# Fitting a minibinder to a DUF306 domain

An arginine sits on one strand of our target, a bacterial DUF306 domain-containing protein, offering both a positive charge and a long side chain to lean against. We follow an 82-residue minibinder at this site. Nothing here is measured: structures and binding outcomes alike are a model's predictions.

Target: MRIKFILASLLLISFAASGTPPPLAGVVWQWHGSKYGNDTQAKPDDPTHYSLQLKKDGSVAARLDCNRGSGKWEESDGHKLKVEILTSTRAMCAPSSLDGKFTKDLAAVQSYLFKGGELYLQLKYDSGVMRFAKP

Starting binder: QIIYLLLKNFKGKDPIVPVNISKKQRKGGKDYVDVKFPKKYASKYVRSHIKMVVSDKYDVEDGEIIKNGKKDVTLRVYLKEQ

The two are predicted to dock like this:
Amino acid sequence: MRIKFILASLLLISFAASGTPPPLAGVVWQWHGSKYGNDTQAKPDDPTHYSLQLKKDGSVAARLDCNRGSGKWEESDGHKLKVEILTSTRAMCAPSSLDGKFTKDLAAVQSYLFKGGELYLQLKYDSGVMRFAKP
Amino acid sequence: QIIYLLLKNFKGKDPIVPVNISKKQRKGGKDYVDVKFPKKYASKYVRSHIKMVVSDKYDVEDGEIIKNGKKDVTLRVYLKEQ
Repeated sequence: MRIKFILASLLLISFAASGTPPPLAGVVWQWHGSKYGNDTQAKPDDPTHYSLQLKKDGSVAARLDCNRGSGKWEESDGHKLKVEILTSTRAMCAPSSLDGKFTKDLAAVQSYLFKGGELYLQLKYDSGVMRFAKP
Repeated sequence: QIIYLLLKNFKGKDPIVPVNISKKQRKGGKDYVDVKFPKKYASKYVRSHIKMVVSDKYDVEDGEIIKNGKKDVTLRVYLKEQ
């Protein structure tokens, strides 16, 4: 009888979003899409297939649809952020996969902000914004 | 099963590395998979990434390198009984 624990996990997400800004490190952020400066967007059908975790030791774990990525991240003053995926699997995902776009966007991240309990990663040259939410 | 890894900026190159993951095995009361890949890529970073990939299917405990040949290494990844 574990249904109540699943609902409690959702409530924990709600509590983090309502009380204080979530920590940048530790959270497994799910990608809900990117909006670009040319009025286009990328929106995953399933955000659980595209995730980013910035670990406290400076390492990165990412889900890239059917692939896994790992690497490193650095934060500096003014909410500056650099994310690098250094190792990834090379499985061929479905033709509709956004693995390439998600990976390309991550490489272009320059800064972050929190808004409404969500994480927004701003891309270089005002080229776009990635939106992330907690599970 | 054979999977492929892309390594970015490995000595100025982006090599594609074949990695062979065995079926689940049991010896001495422990479950594990063996992961065979070229020795020259057996950095701590690559080993950690391989454990993450194995954790997609199994509950991973830890791993150790078991030498298996001159050009290849085998990482034994131990699995939790849950």

The binder's first strand pairs with the target through backbone hydrogen bonds, from its Y4, L6 and K8 to target R90, S88 and L86. From the binder's helix, H49 lies across two target strands, while M52 and D56 meet that arginine, R68. Each variant is made from the current lead and compared with it.

## 1. What does Y4→H do on the first strand?

Result: Predicted affinity is much lower. Binder Y4 bonds to target R90 through its backbone, which histidine could also do, yet the variant cannot be placed reliably. The contacts don't explain why.

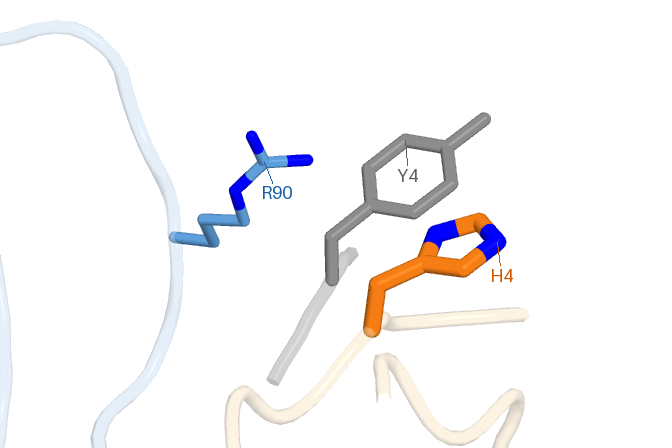
Y4→H beside target R90, with the old side chain gray, the new one orange and the target blue. These views use one predicted model apiece and draw its polar contacts as dashes; a bond that most other predictions lack is treated as absent in the text.

## 2. How do L7→Y and M52→F fare together?

Result: Predicted binding is far weaker. Binder L7 rests against target T87, and M52 against target R68; with aromatics there, no dependable pose emerges. Either ring may be too bulky.

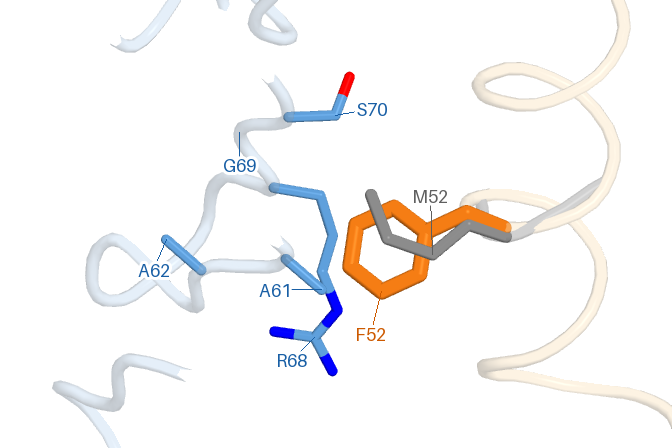
M52→F overlaid on the lead's pose, near target A61, R68 and S70.

## 3. What about Y4→N with Y45→E?

Result: Predicted affinity is higher, and this becomes the current lead. Binder N4 keeps the backbone bond to target R90, while helix position 45 makes no lasting target contact before or after. The contacts credit neither change.

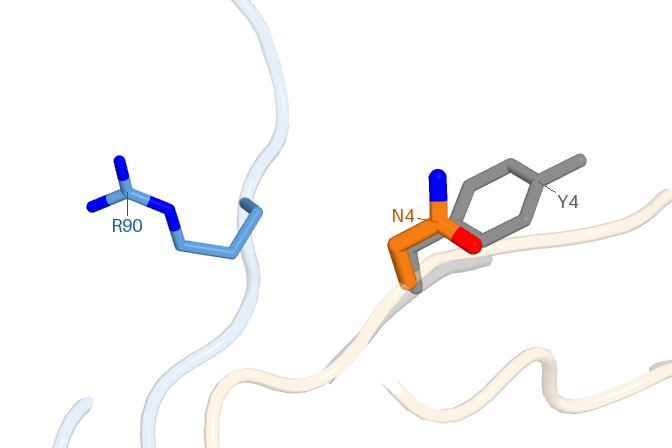
Y4→N beside target R90.

## 4. What happens with L5→S?

Result: The change is predicted to diminish binding sharply. On the binder's strand, L5 nestles against target T89. Small, polar serine probably loses that greasy contact, and the binder's position becomes uncertain.

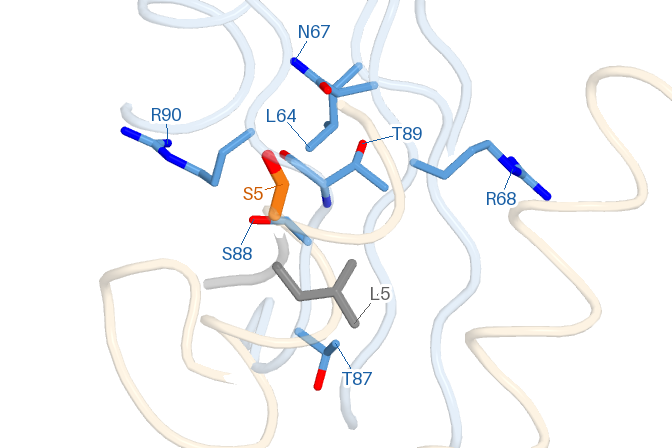
L5→S overlaid on the lead's pose, near target T87, S88 and T89.

## 5. How does the strand take L5→Y and L7→N?

Result: Predicted binding is much weaker, with no convincing pose. The binder's two leucines touch target T89 and T87, whose methyl groups plausibly suit aliphatic partners. Either replacement could be responsible.

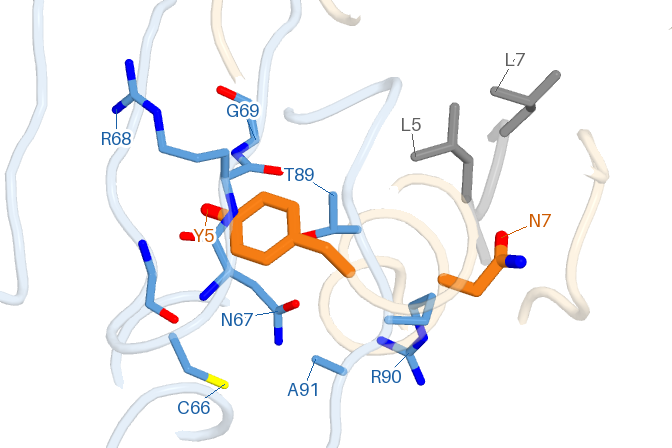
L5→Y and L7→N overlaid on the lead's pose, near target R68, T89 and R90.

## 6. What does L5→A do?

Result: Predicted affinity is far lower, and the binder has no reliable placement. Alanine is nonpolar but short, suggesting that binder position 5 needs leucine's reach to meet target T89.

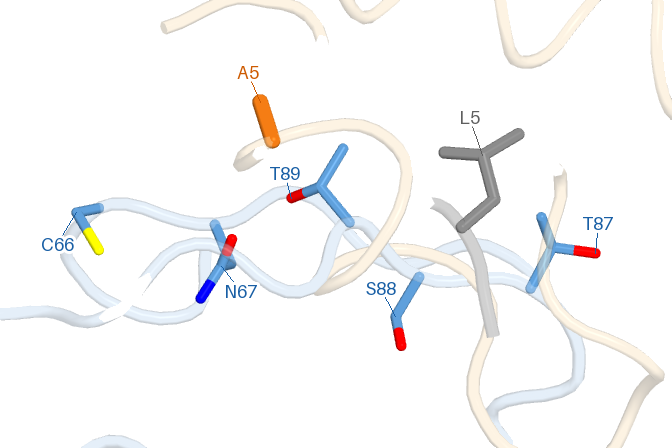
L5→A overlaid on the lead's pose, near target T87, S88 and T89.

## 7. How does the helix take H49→F and M52→N?

Result: The pair is predicted to diminish binding greatly. In the lead, binder H49 touches target R68, G69, S70 and T87, hydrogen-bonding to S70 and the R68 backbone, while binder M52 leans on target A61 and R68. The variant gives no trustworthy pose, and the two effects cannot be separated here.

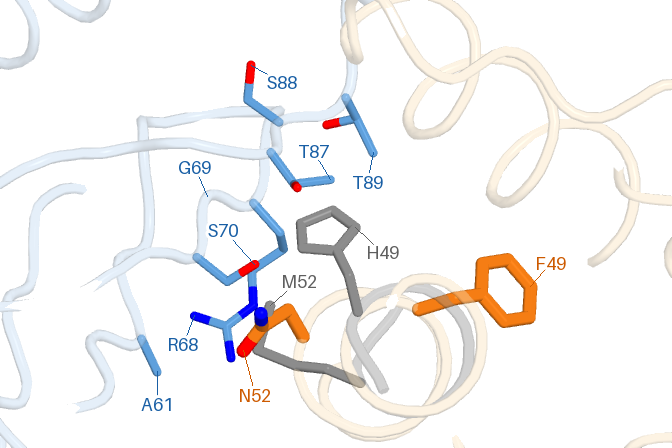
H49→F and M52→N overlaid on the lead's pose, near target A61, R68, S70 and T87.

## 8. What follows from D56→N?

Result: Predicted binding is far weaker. Binder D56 forms a salt bridge with target R68. Asparagine has a similar shape but no charge, so the uncertain pose likely reflects the lost attraction.

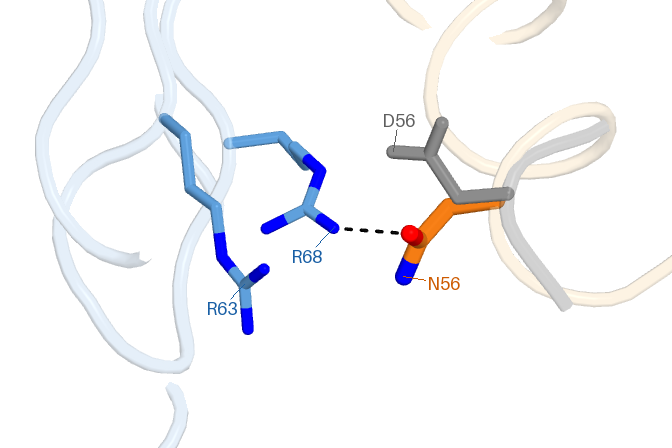
D56→N beside target R63 and R68.

## 9. And D56→V?

Result: Predicted affinity is again much lower, with no settled placement. Valine offers target R68 neither a charge nor a side-chain hydrogen bond, consistent with the salt bridge mattering.

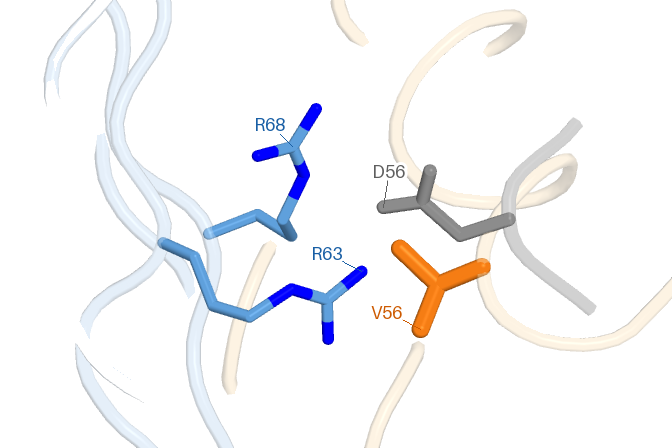
D56→V overlaid on the lead's pose, near target R63 and R68.

## 10. What does the isomer swap L6→I do?

Result: It is predicted to diminish binding steeply. The backbone bond to target S88 survives, but the side chain now touches S88 instead of target R90. Binder L5 gains contact with target T87, while binder H49 stops resting against target R68. Branching nearer the backbone may disturb the fit.

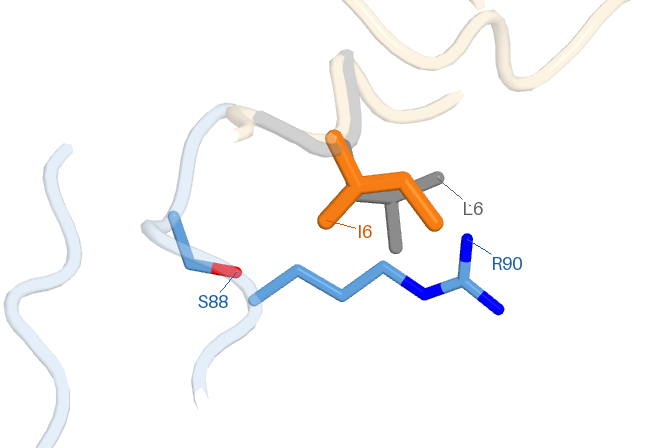
L6→I beside target S88 and R90.

## 11. How does H49→L fare?

Result: Predicted binding is much weaker. Leucine touches target R68, G69 and T87 through T89, but lacks histidine's hydrogen bonds, and the binder shifts. Its E45 now reaches target S70 and L86, and its M52 reaches S70. Its strand, however, loses the backbone bonds to target R90 and S88 and its contact with T89, probably the greater cost.

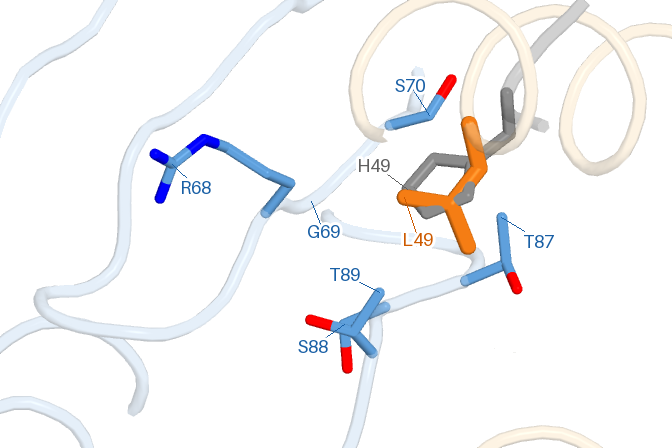
H49→L against target R68 to S70 and T87 to T89.

## 12. What happens with L6→K?

Result: Predicted affinity is far lower, and the pose is unresolved. Binder L6 lies against target R90, so lysine would bring two positive charges together, a likely source of repulsion.

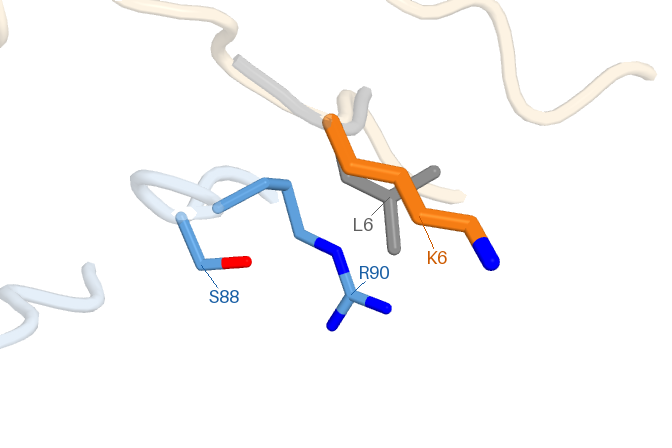
L6→K overlaid on the lead's pose, near target S88 and R90.

## 13. What about K8→W?

Result: The model predicts much weaker binding and finds no secure placement. Binder K8 bonds to the backbone of target L86 and rests against that residue. A rigid indole may not fit where flexible lysine does.

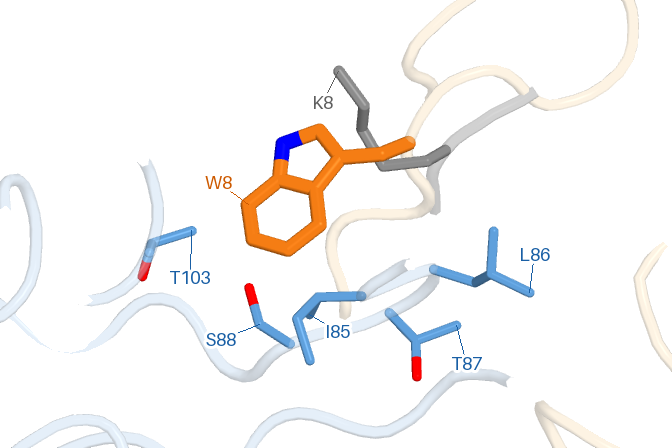
K8→W near target I85, L86 and T87.

## 14. How do L6→V and K8→V fare together?

Result: Predicted affinity is much lower, without a credible pose. Binder L6 and K8 bond to the target strand and touch target R90 and L86. Short, branched valines may miss those partners, though neither change is isolated.

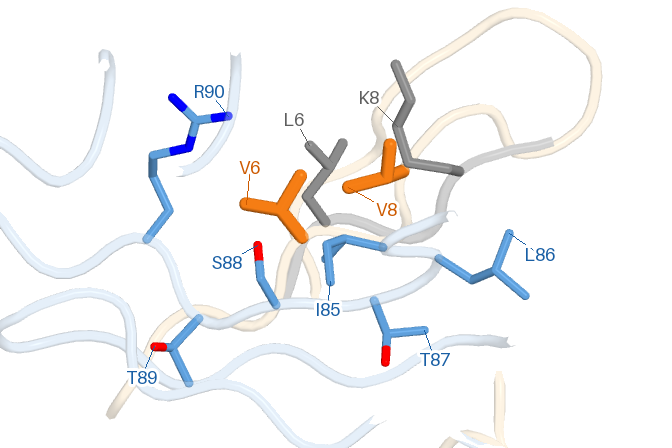
L6→V and K8→V along target I85 to R90.

## 15. What does the reversal N4→Y do?

Result: It is predicted to boost binding, and becomes the current lead. The backbone bond to target R90 persists and binder H49 loses its bond to the target R68 backbone, so the contacts don't explain the gain. Only Y45→E now separates the lead from the start, implying that it helps by itself.

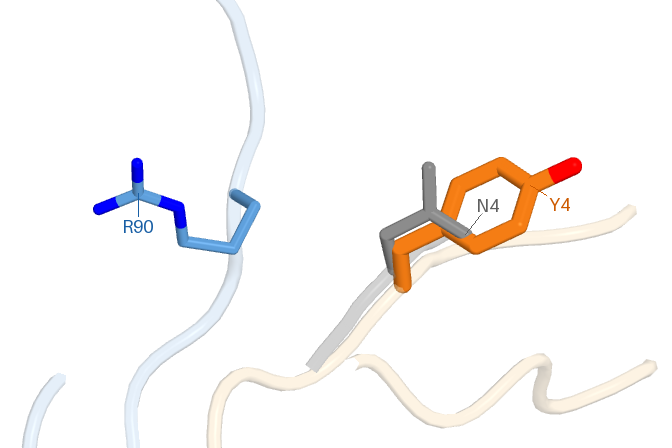
N4→Y beside target R90.

## 16. What does H49→F do alone?

Result: Predicted binding is far stronger, and the change is carried forward. Phenylalanine gives up the hydrogen bond to target S70, but keeps contact with target R68, G69, S70, T87 and S88 and adds T89. Glycine has no side chain, so G69 probably leaves a shallow floor that suits a flat, nonpolar ring better than histidine or branched leucine. This casts suspicion on M52→N in variant 7, although binder position 4 also differs there.

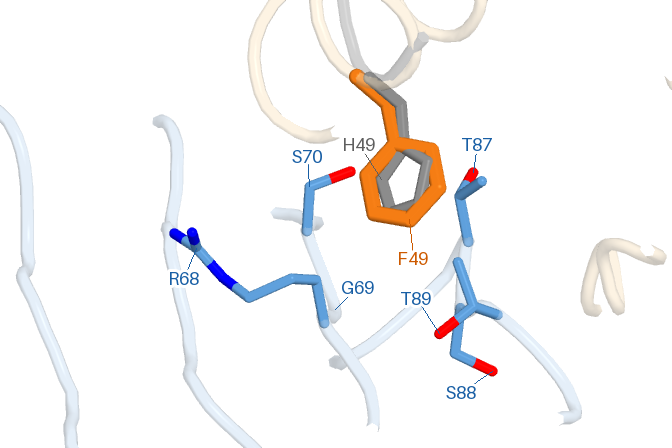
H49→F against target R68 to S70 and T87 to T89.

## 17. What follows from D56→S?

Result: Predicted affinity is lower. The salt bridge to target R68 gives way to a glancing contact. As with asparagine and valine, the missing negative charge is the likely cause.

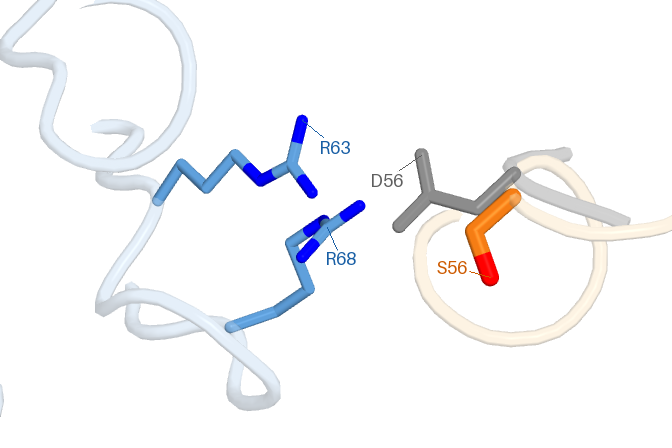
D56→S beside target R63 and R68.

## 18. What about F49→H with Y78→T?

Result: Predicted binding is weaker. Histidine regains the hydrogen bond to target S70 but loses target T89. Position 78, on the binder's fifth strand, has no consistent target contact either way. Variant 16 points to F49→H as the cause, while the effect of Y78→T remains unclear.

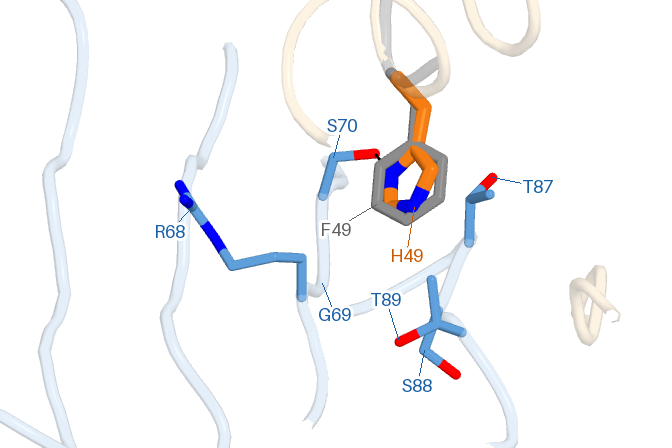
F49→H against target R68 to S70 and T87 to T89.

## What this target wants from a binder

The best design is variant 16, which carries Y45→E and H49→F and has far higher predicted affinity than the start.

Final binder: QIIYLLLKNFKGKDPIVPVNISKKQRKGGKDYVDVKFPKKYASKEVRSFIKMVVSDKYDVEDGEIIKNGKKDVTLRVYLKEQ

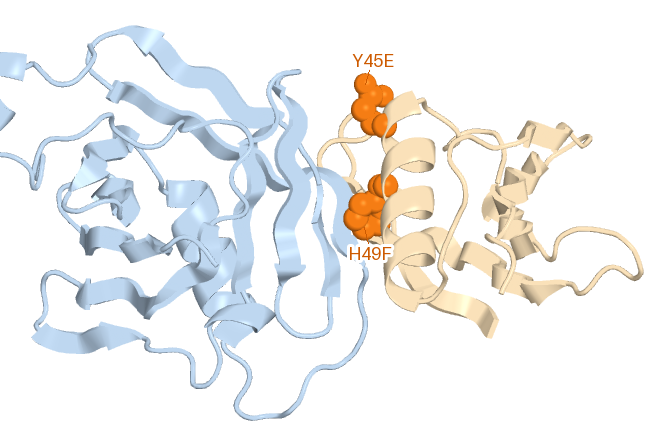
The final complex, with the target pale blue, the binder pale orange and the changed side chains, E45 and F49, as orange spheres.

The predictions favor a binder strand whose backbone pairs with target L86, S88 and R90. Along it, they favor leucines at 5, 6 and 7, against target T89, R90 and T87, flanked by tyrosine at 4 and lysine at 8.

On the binder's helix, they favor phenylalanine at 49 over target G69 and its neighbors, with methionine at 52 and a negatively charged aspartate at 56 against target R68. The case for binder L7 and M52 is less firm, since neither is changed alone. Glutamate at 45 is preferred to tyrosine, for reasons the contacts don't reveal.

The predictions argue against small side chains at binder position 5, β-branching or positive charge at 6, a bulky ring at 8, leucine at 49, and removing the charge at 56.